Researcher: A tryptophan on one strand stands out in this site on ribosomal protein bS6, from Actinomycetota. The binder is a nanobody, and numbering runs sequentially along each chain.

Target: MRNYELVVIFDPTLEEEALEKELSKITSLIEKEKCIVSNVDKWGIRRLAYPIKKQESGYYVVIYFEGNKDIISELDRINKINDKILRHLIVKSDES

Starting nanobody: EVQLVESGGGLVQAGGSLRLSCVASGIRLKYYDMAWYRQPPGNERDWVATIKGDSTDYADSVKGRFTVSRDNAKNTLYLQMNSLEPEDTATYYCWDDFLQIWGQGTLVTVSS

In silico complex, binder last:
């Protein structure tokens, strides 16, 4: 298992309850696959230098987790089809 | 907190060279598409160069003279600028495209 960061930019119009629901979907999937969520860091609303999906801002969250190749593929798949996510990126967070 | 901090700017004679650095903190820059932009005095910010993984691309005005690279061990993005011209005078900015964040900029002045 390796350390990863999932950087997600959400639709800024989500109410807090809807945002927590979307975050719970992601963290529950990670844990269901026997992986470990280390931290969820909410950066909050930030203005975008250029629009994404017609939004001028986005809600930034970084999810730190330990995972494997299988959970990475599944996270990438589900986040690509989620209309509430403007963009996402999964990167390795520990040593090079 | 994620930060991009540029350095290496200064005054240089036309025909000279400079190397700019952009040190990233809070992210592993190797995983992000990064770019250099520049803002000439009184003008808009213009794209200069992009690095995506090992692939690089350049604005026509700098192609062949500038080289973007990175040192992942130092978490640093570089812009090597050769054969500098007065038209290259600008504040140079480091940019992370995914996070949409800028550095504070470093001033390059090319005198004739």
């Amino acid at each position: 298992m390796r350390n990863y960061e999932l950087v997600v930019i959400f639709d800024p119009t989500l109410e807090e309850e809807a945002l927590e629901k979307e975050l719970s979907k992601i963290t529950s999937l990670i844990e269901k696959e026997k992986c470990i969520v280390s931290n969820v860091d909410k950066w909050g609303i930030r203005r975008l230098a250029y629009p994404i999906k017609k939004q001028e801002s986005g809600y930034y969250v970084v999810i730190y987790f330990e995972g494997n190749k299988d959970i990475i593929s599944e996270l990438d798949r589900i986040n690509k089809i989620n209309d509430k996510i403007l963009r996402h990126l999964i990167v390795k967070s520990d040593e090079s | 907190e994620v930060q991009l901090v540029e350095s290496g700017g200064g005054l240089v004679q036309a025909g000279g060279s400079l190397r700019l650095s952009c040190v990233a903190s809070g992210i592993r820059l190797k995983y992000y598409d990064m770019a250099w932009y520049r803002q000439p005095p009184g003008n808009e910010r213009d794209w200069v160069a992009t690095i995506k993984g090992d692939s690089t691309d350049y604005a026509d005005s700098v192609k062949g003279r500038f080289t973007v690279s990175r040192d992942n061990a130092k978490n640093t993005l570089y812009l090597q600028m050769n054969s500098l011209e007065p038209e290259d005078t600008a504040t140079y900015y480091c940019w992370d495209d995914f996070l949409q964040i800028w550095g504070q900029g470093t001033l390059v002045t090319v005198s004739s």

How do they meet?

Modeller: That tryptophan, the target's W43, lies against the binder's V2 and L99. The binder's CDR3 supplies most of the contacts, reaching the target's strands and its loop from L48 to Y50, while CDR1 lies along the target's C-terminal stretch. All structures and binding effects here are model predictions, and experiments might show otherwise.

Researcher: Gain, loss or no change from L99F?

Modeller: A large predicted loss. In the template, our best design so far, this CDR3 leucine rests on the target's W43 and Y60 and hydrogen-bonds to Y60 through the backbone. The mutant has no reliable docked position. A rigid ring may not fit where the branched leucine does.

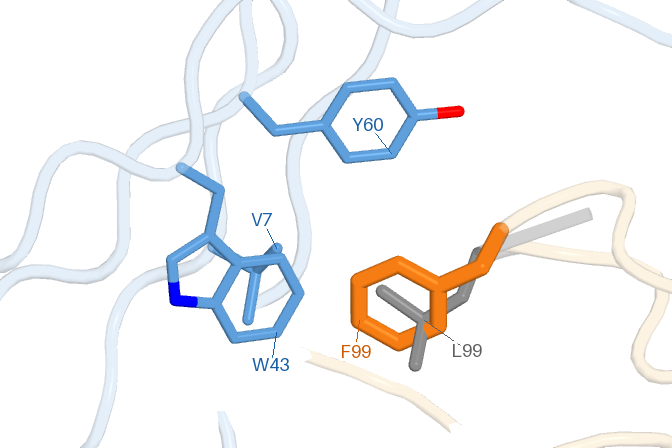
L99F near the target's V7, W43 and Y60, with the old side chain gray, the new one orange and target residues blue. The close-ups each come from a single predicted structure, whose polar contacts are dashed; the discussion ignores those that don't recur across predictions.

Researcher: Tell me whether K30R together with L99F leaves binding better or worse.

Modeller: Far worse, in the prediction. K30, in CDR1, has no lasting target contact, and arginine keeps its charge. The mutant cannot be placed with confidence. L99F does that alone, so we learn only that K30R fails to rescue it.

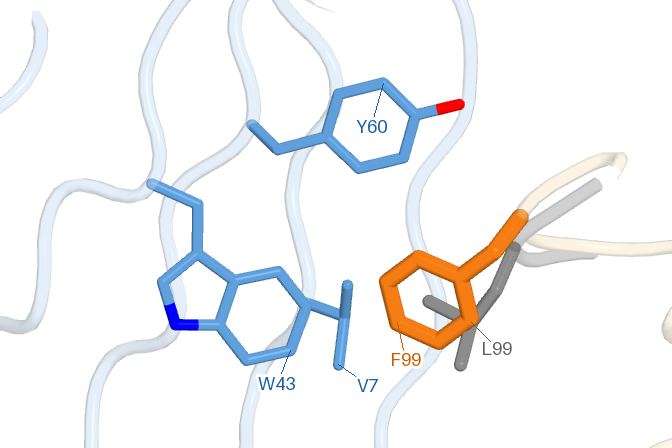
L99F beside the target's V7, W43 and Y60.

Researcher: How does G53R stack up against the template?

Modeller: It is predicted to come out ahead, and becomes the template. Neither glycine nor arginine at this CDR2 position holds a steady contact with the target, so the contacts don't explain the gain.

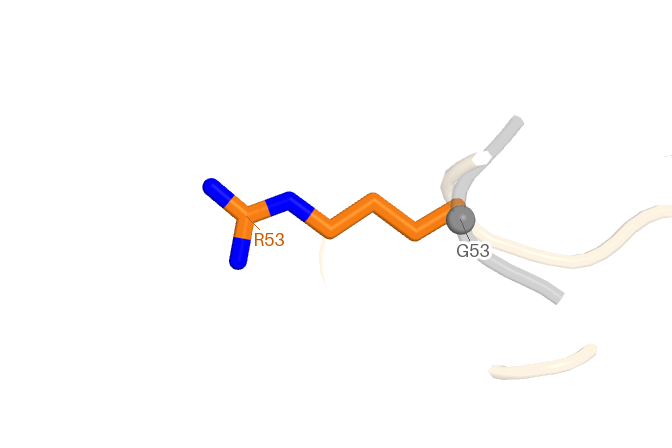
G53R, with no target residue close enough to draw.

Researcher: With R53 in place, is L99F a gain, a loss or no change?

Modeller: A large computed loss again. Leucine still sits against the target's W43 and Y60, and phenylalanine again leaves the docking uncertain. Being hydrophobic is evidently not enough here; shape probably matters too.

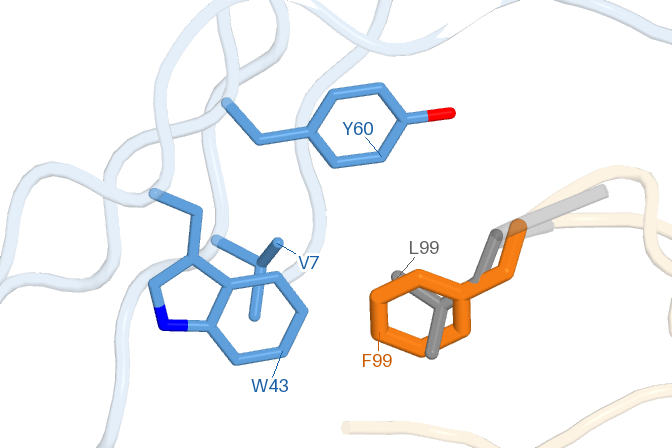
L99F with the target's V7, W43 and Y60.

Researcher: Does Y31F leave the binder better or worse off?

Modeller: Its modelled binding is far worse. This CDR1 tyrosine leans on the target's V91 and K92, and so does phenylalanine. Only the hydroxyl is gone, and no hydrogen bond to the target is seen for it, so the contacts leave this drop unexplained.

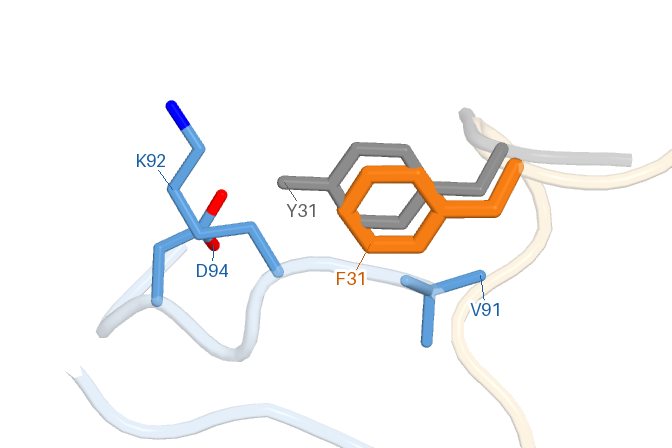
Y31F near the target's V91, K92 and D94.

Researcher: And how does Y32F compare with the template?

Modeller: It is predicted to fall far behind. Y32, also in CDR1, covers the target's L89. Phenylalanine ought to suit a leucine neighbour, yet no dependable complex emerges. The hydroxyl might help hold the binder's own loops in shape, but that is conjecture.

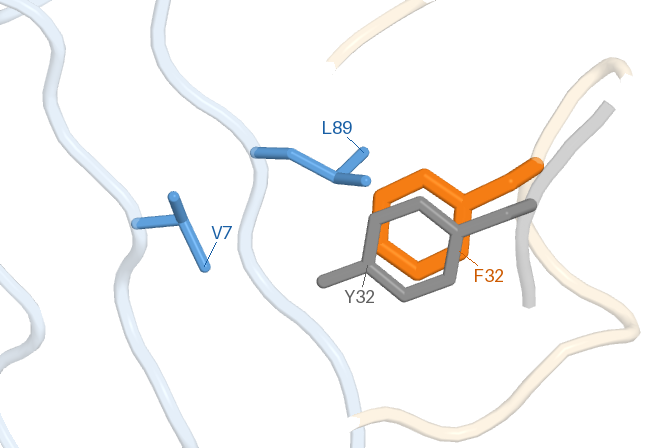
Y32F near the target's V7 and L89.

Researcher: Gain, loss or no change from Y31P with D97Y?

Modeller: A large loss is expected, with no settled binding position. In the template, Y31 meets the target's V91 and K92, while D97 in CDR3 hydrogen-bonds to the target's Y50 and, through the backbone, to R87. Proline restricts the backbone, and tyrosine replaces a small acid with a bulky ring. Either could be responsible.

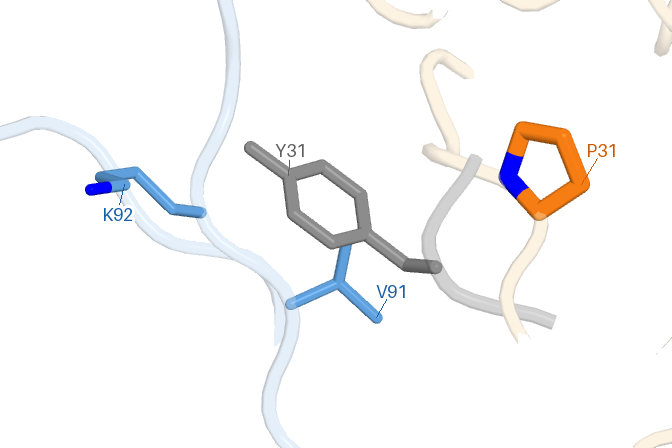
Y31P beside the target's V91 and K92.

Researcher: Tell me whether Y31K with D97E is better or worse.

Modeller: Worse, as modelled. The binder's K31 keeps contact with the target's V91 but not K92, whose positive charge it shares. E97 preserves the hydrogen bonds to the target's Y50 and R87, and also rests against Y50. Elsewhere, the binder's R28 loses a hydrogen bond that it makes in this template to the backbone of the target's S93. The lost contacts are in CDR1, but the two changes can't be judged separately.

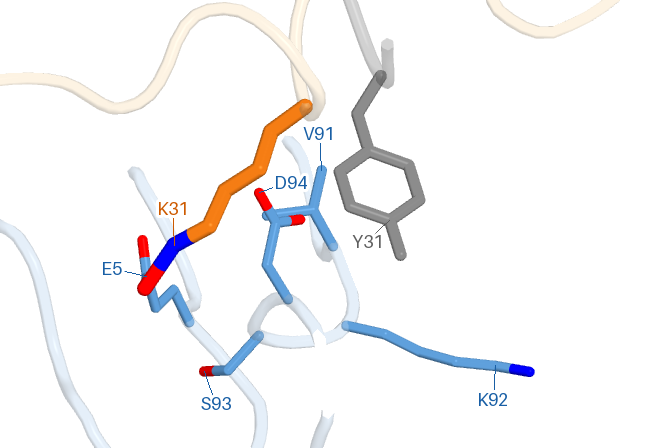
Y31K among the target's E5, V91, K92, S93 and D94.

Researcher: Where does R28M stand against the template?

Modeller: Behind it on predicted binding. This CDR1 arginine touches the target's S93 as well as bonding to its backbone. Methionine lies against S93 and D94, and the binder's D97 gains some packing on the target's Y50, but the S93 hydrogen bond is gone. Those new contacts apparently don't compensate in this version of the loop.

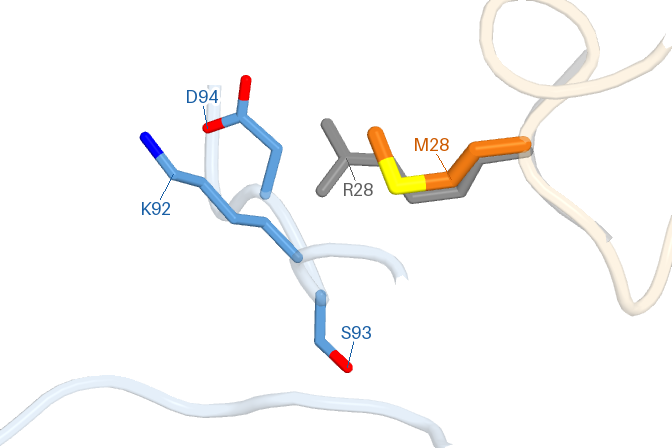
R28M near the target's K92, S93 and D94.

Researcher: Is Y31N with F98Y a gain, a loss or no change?

Modeller: A large predicted loss, and the mutant has no trustworthy placement. F98, in CDR3, nestles among the target's V7, R87, H88 and L89, with a backbone hydrogen bond to R87. A hydroxyl could be costly in that partly hydrophobic spot. But asparagine also removes the ring that meets the target's V91 and K92, so neither change can take the blame alone.

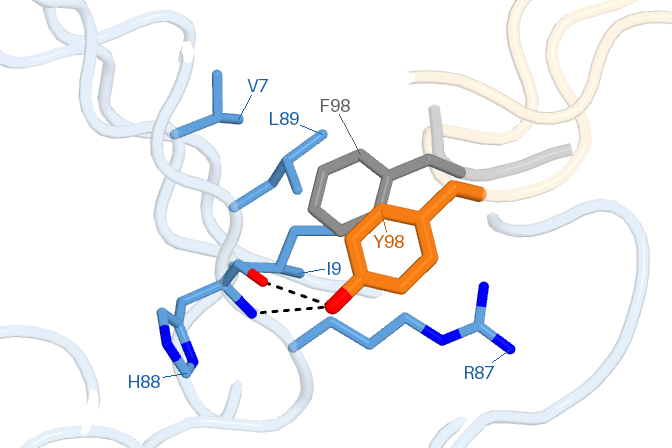
F98Y among the target's V7, I9, R87, H88 and L89.

Researcher: Does Y31G leave binding better or worse?

Modeller: Better, by the prediction, so it joins R53 in the template. Glycine gives up the packing on the target's V91 and K92 and only grazes L89 and V91, and the binder's R28 loses its bond to the target's S93. In exchange, the binder's I27 reaches the target's W43, Y32 reaches V91, and F98 reaches I9. I infer that glycine's flexibility and lack of a side chain let its neighbours settle closer.

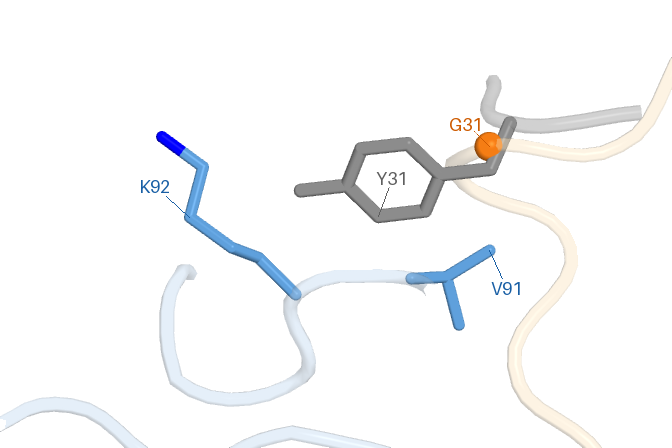
Y31G beside the target's V91 and K92.

Researcher: How does R28P with K30E stack up?

Modeller: It is computed to be ahead, and both changes are carried forward. In the template, R28 now only brushes the target's E5, S93, E95 and S96, whereas proline sits against E5 and V91 and may steady CDR1. The other change looks unfavorable: K30 has a salt bridge to the target's E95, and E30 trades it for a like charge near the target's D94. The binder's I27 also leaves W43. The proline's packing might outweigh these costs, but the gain belongs to the pair.

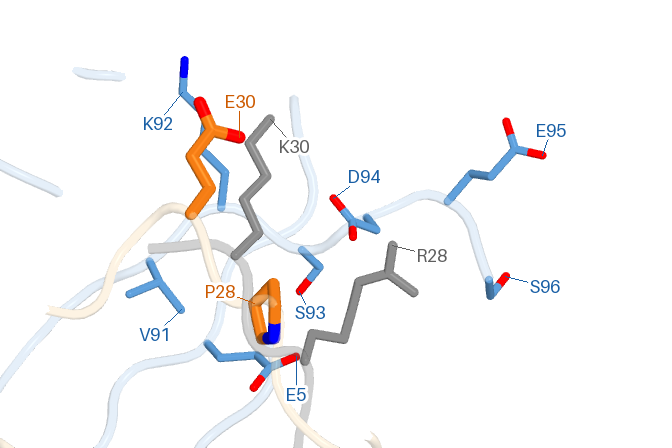
R28P and K30E near the target's E5, V91, D94 and E95.

Researcher: Gain, loss or no change from Y32W with L99T?

Modeller: A large modelled loss, with no convincing docked arrangement. Y32 now covers the target's L89 and V91, and tryptophan may crowd them. Threonine is shorter and more polar than the leucine that meets the target's W43 and Y60. Both are plausible causes.

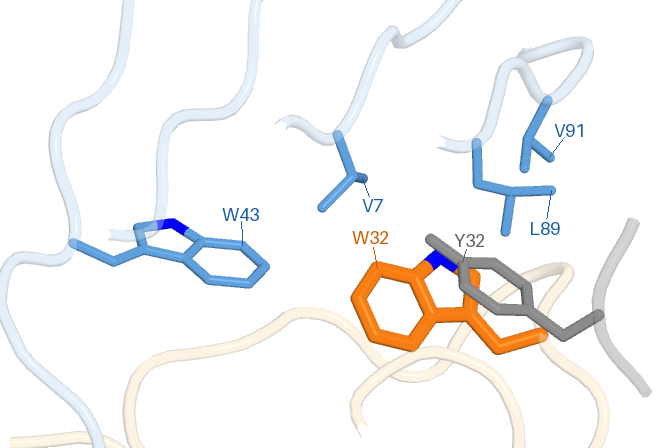
Y32W near the target's V7, W43, L89 and V91.

Researcher: Tell me whether F98L makes binding better or worse.

Modeller: The prediction is far worse. F98 spans the target's V7, I9, R87, H88 and L89, and with leucine the binder finds no well-defined position. This change stands alone, so it suggests that the patch needs a broad, flat ring, which a smaller aliphatic group can't replace.

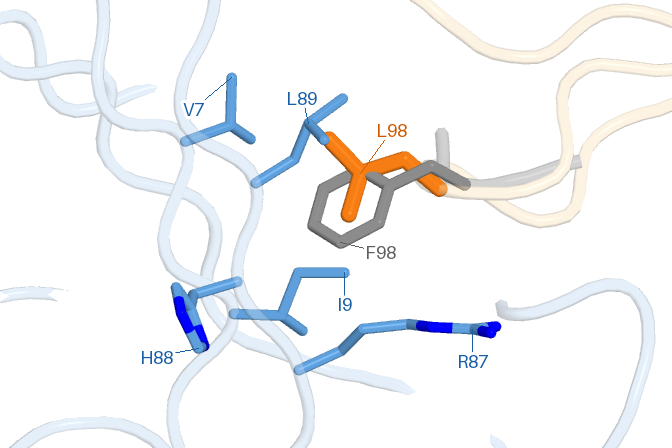
F98L among the target's V7, I9, R87, H88 and L89.

Researcher: How does P28R with F98Y measure up to the template?

Modeller: Far behind in predicted binding, and its placement is unreliable. The mutant gives up the proline that touches the target's E5 and V91, and adds a hydroxyl to the ring lying by V7 and I9. Earlier templates dock with R28, which casts suspicion on F98Y, though that change never appears alone.

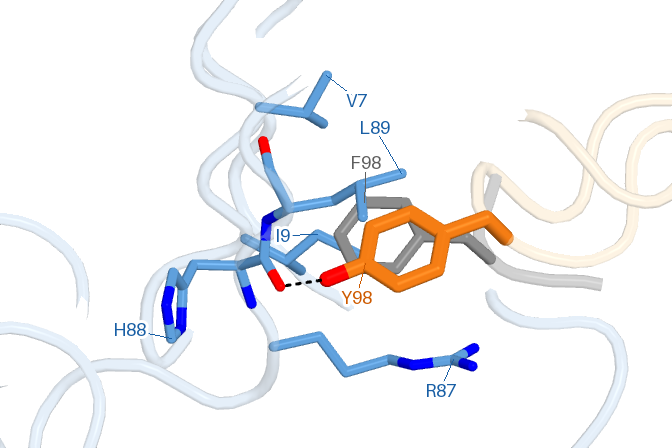
F98Y beside the target's V7, I9, R87, H88 and L89.

Researcher: Is G31N a gain, a loss or no change?

Modeller: A large predicted loss. Where glycine hardly meets the target, asparagine contacts V91 and hydrogen-bonds to the backbone of K92. However, the binder's P28 and Y32 both lose their hold on the target's V91. The new side chain seems to make its own contacts at its neighbours' expense.

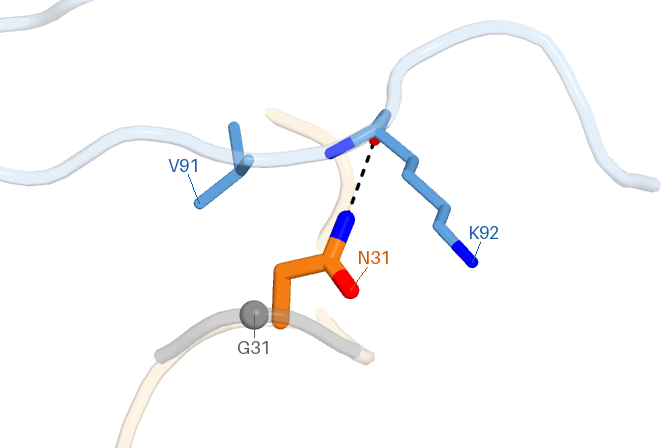
G31N beside the target's V91 and K92.

Researcher: Which design comes out best overall?

Modeller: The one carrying R28P, K30E, Y31G and G53R. It is predicted to bind far better than the start, although confidence in its interface is only moderate.

Final nanobody: EVQLVESGGGLVQAGGSLRLSCVASGIPLEGYDMAWYRQPPGNERDWVATIKRDSTDYADSVKGRFTVSRDNAKNTLYLQMNSLEPEDTATYYCWDDFLQIWGQGTLVTVSS

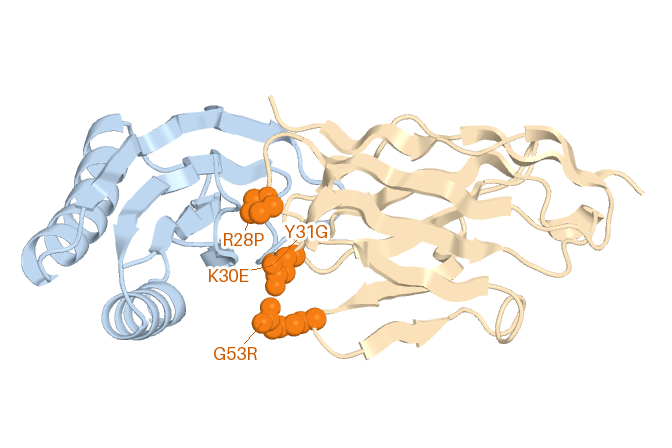
The final complex, with the target pale blue, the binder pale orange and the side chains that differ from the start as orange spheres.

Researcher: So what does this target want from a binder?

Modeller: The predictions favor keeping the CDR3 core: phenylalanine at 98 on the patch around the target's V7, I9 and L89, and leucine at 99 against the target's W43 and Y60, both with backbone hydrogen bonds. An acid at 97 bonds to the target's Y50, with aspartate in the best design. The binder's W95 and Q100 engage that same target loop and V2 touches W43, though no mutant tests them.

In CDR1, they favor tyrosine at 32 over the target's L89 and V91, glycine at 31, and proline at 28 paired with glutamate at 30. Arginine at 53 is favored for reasons the contacts don't reveal. They argue against phenylalanine at 99 or 32, leucine at 98, and a side chain at 31 that costs its neighbours their packing on the target's V91.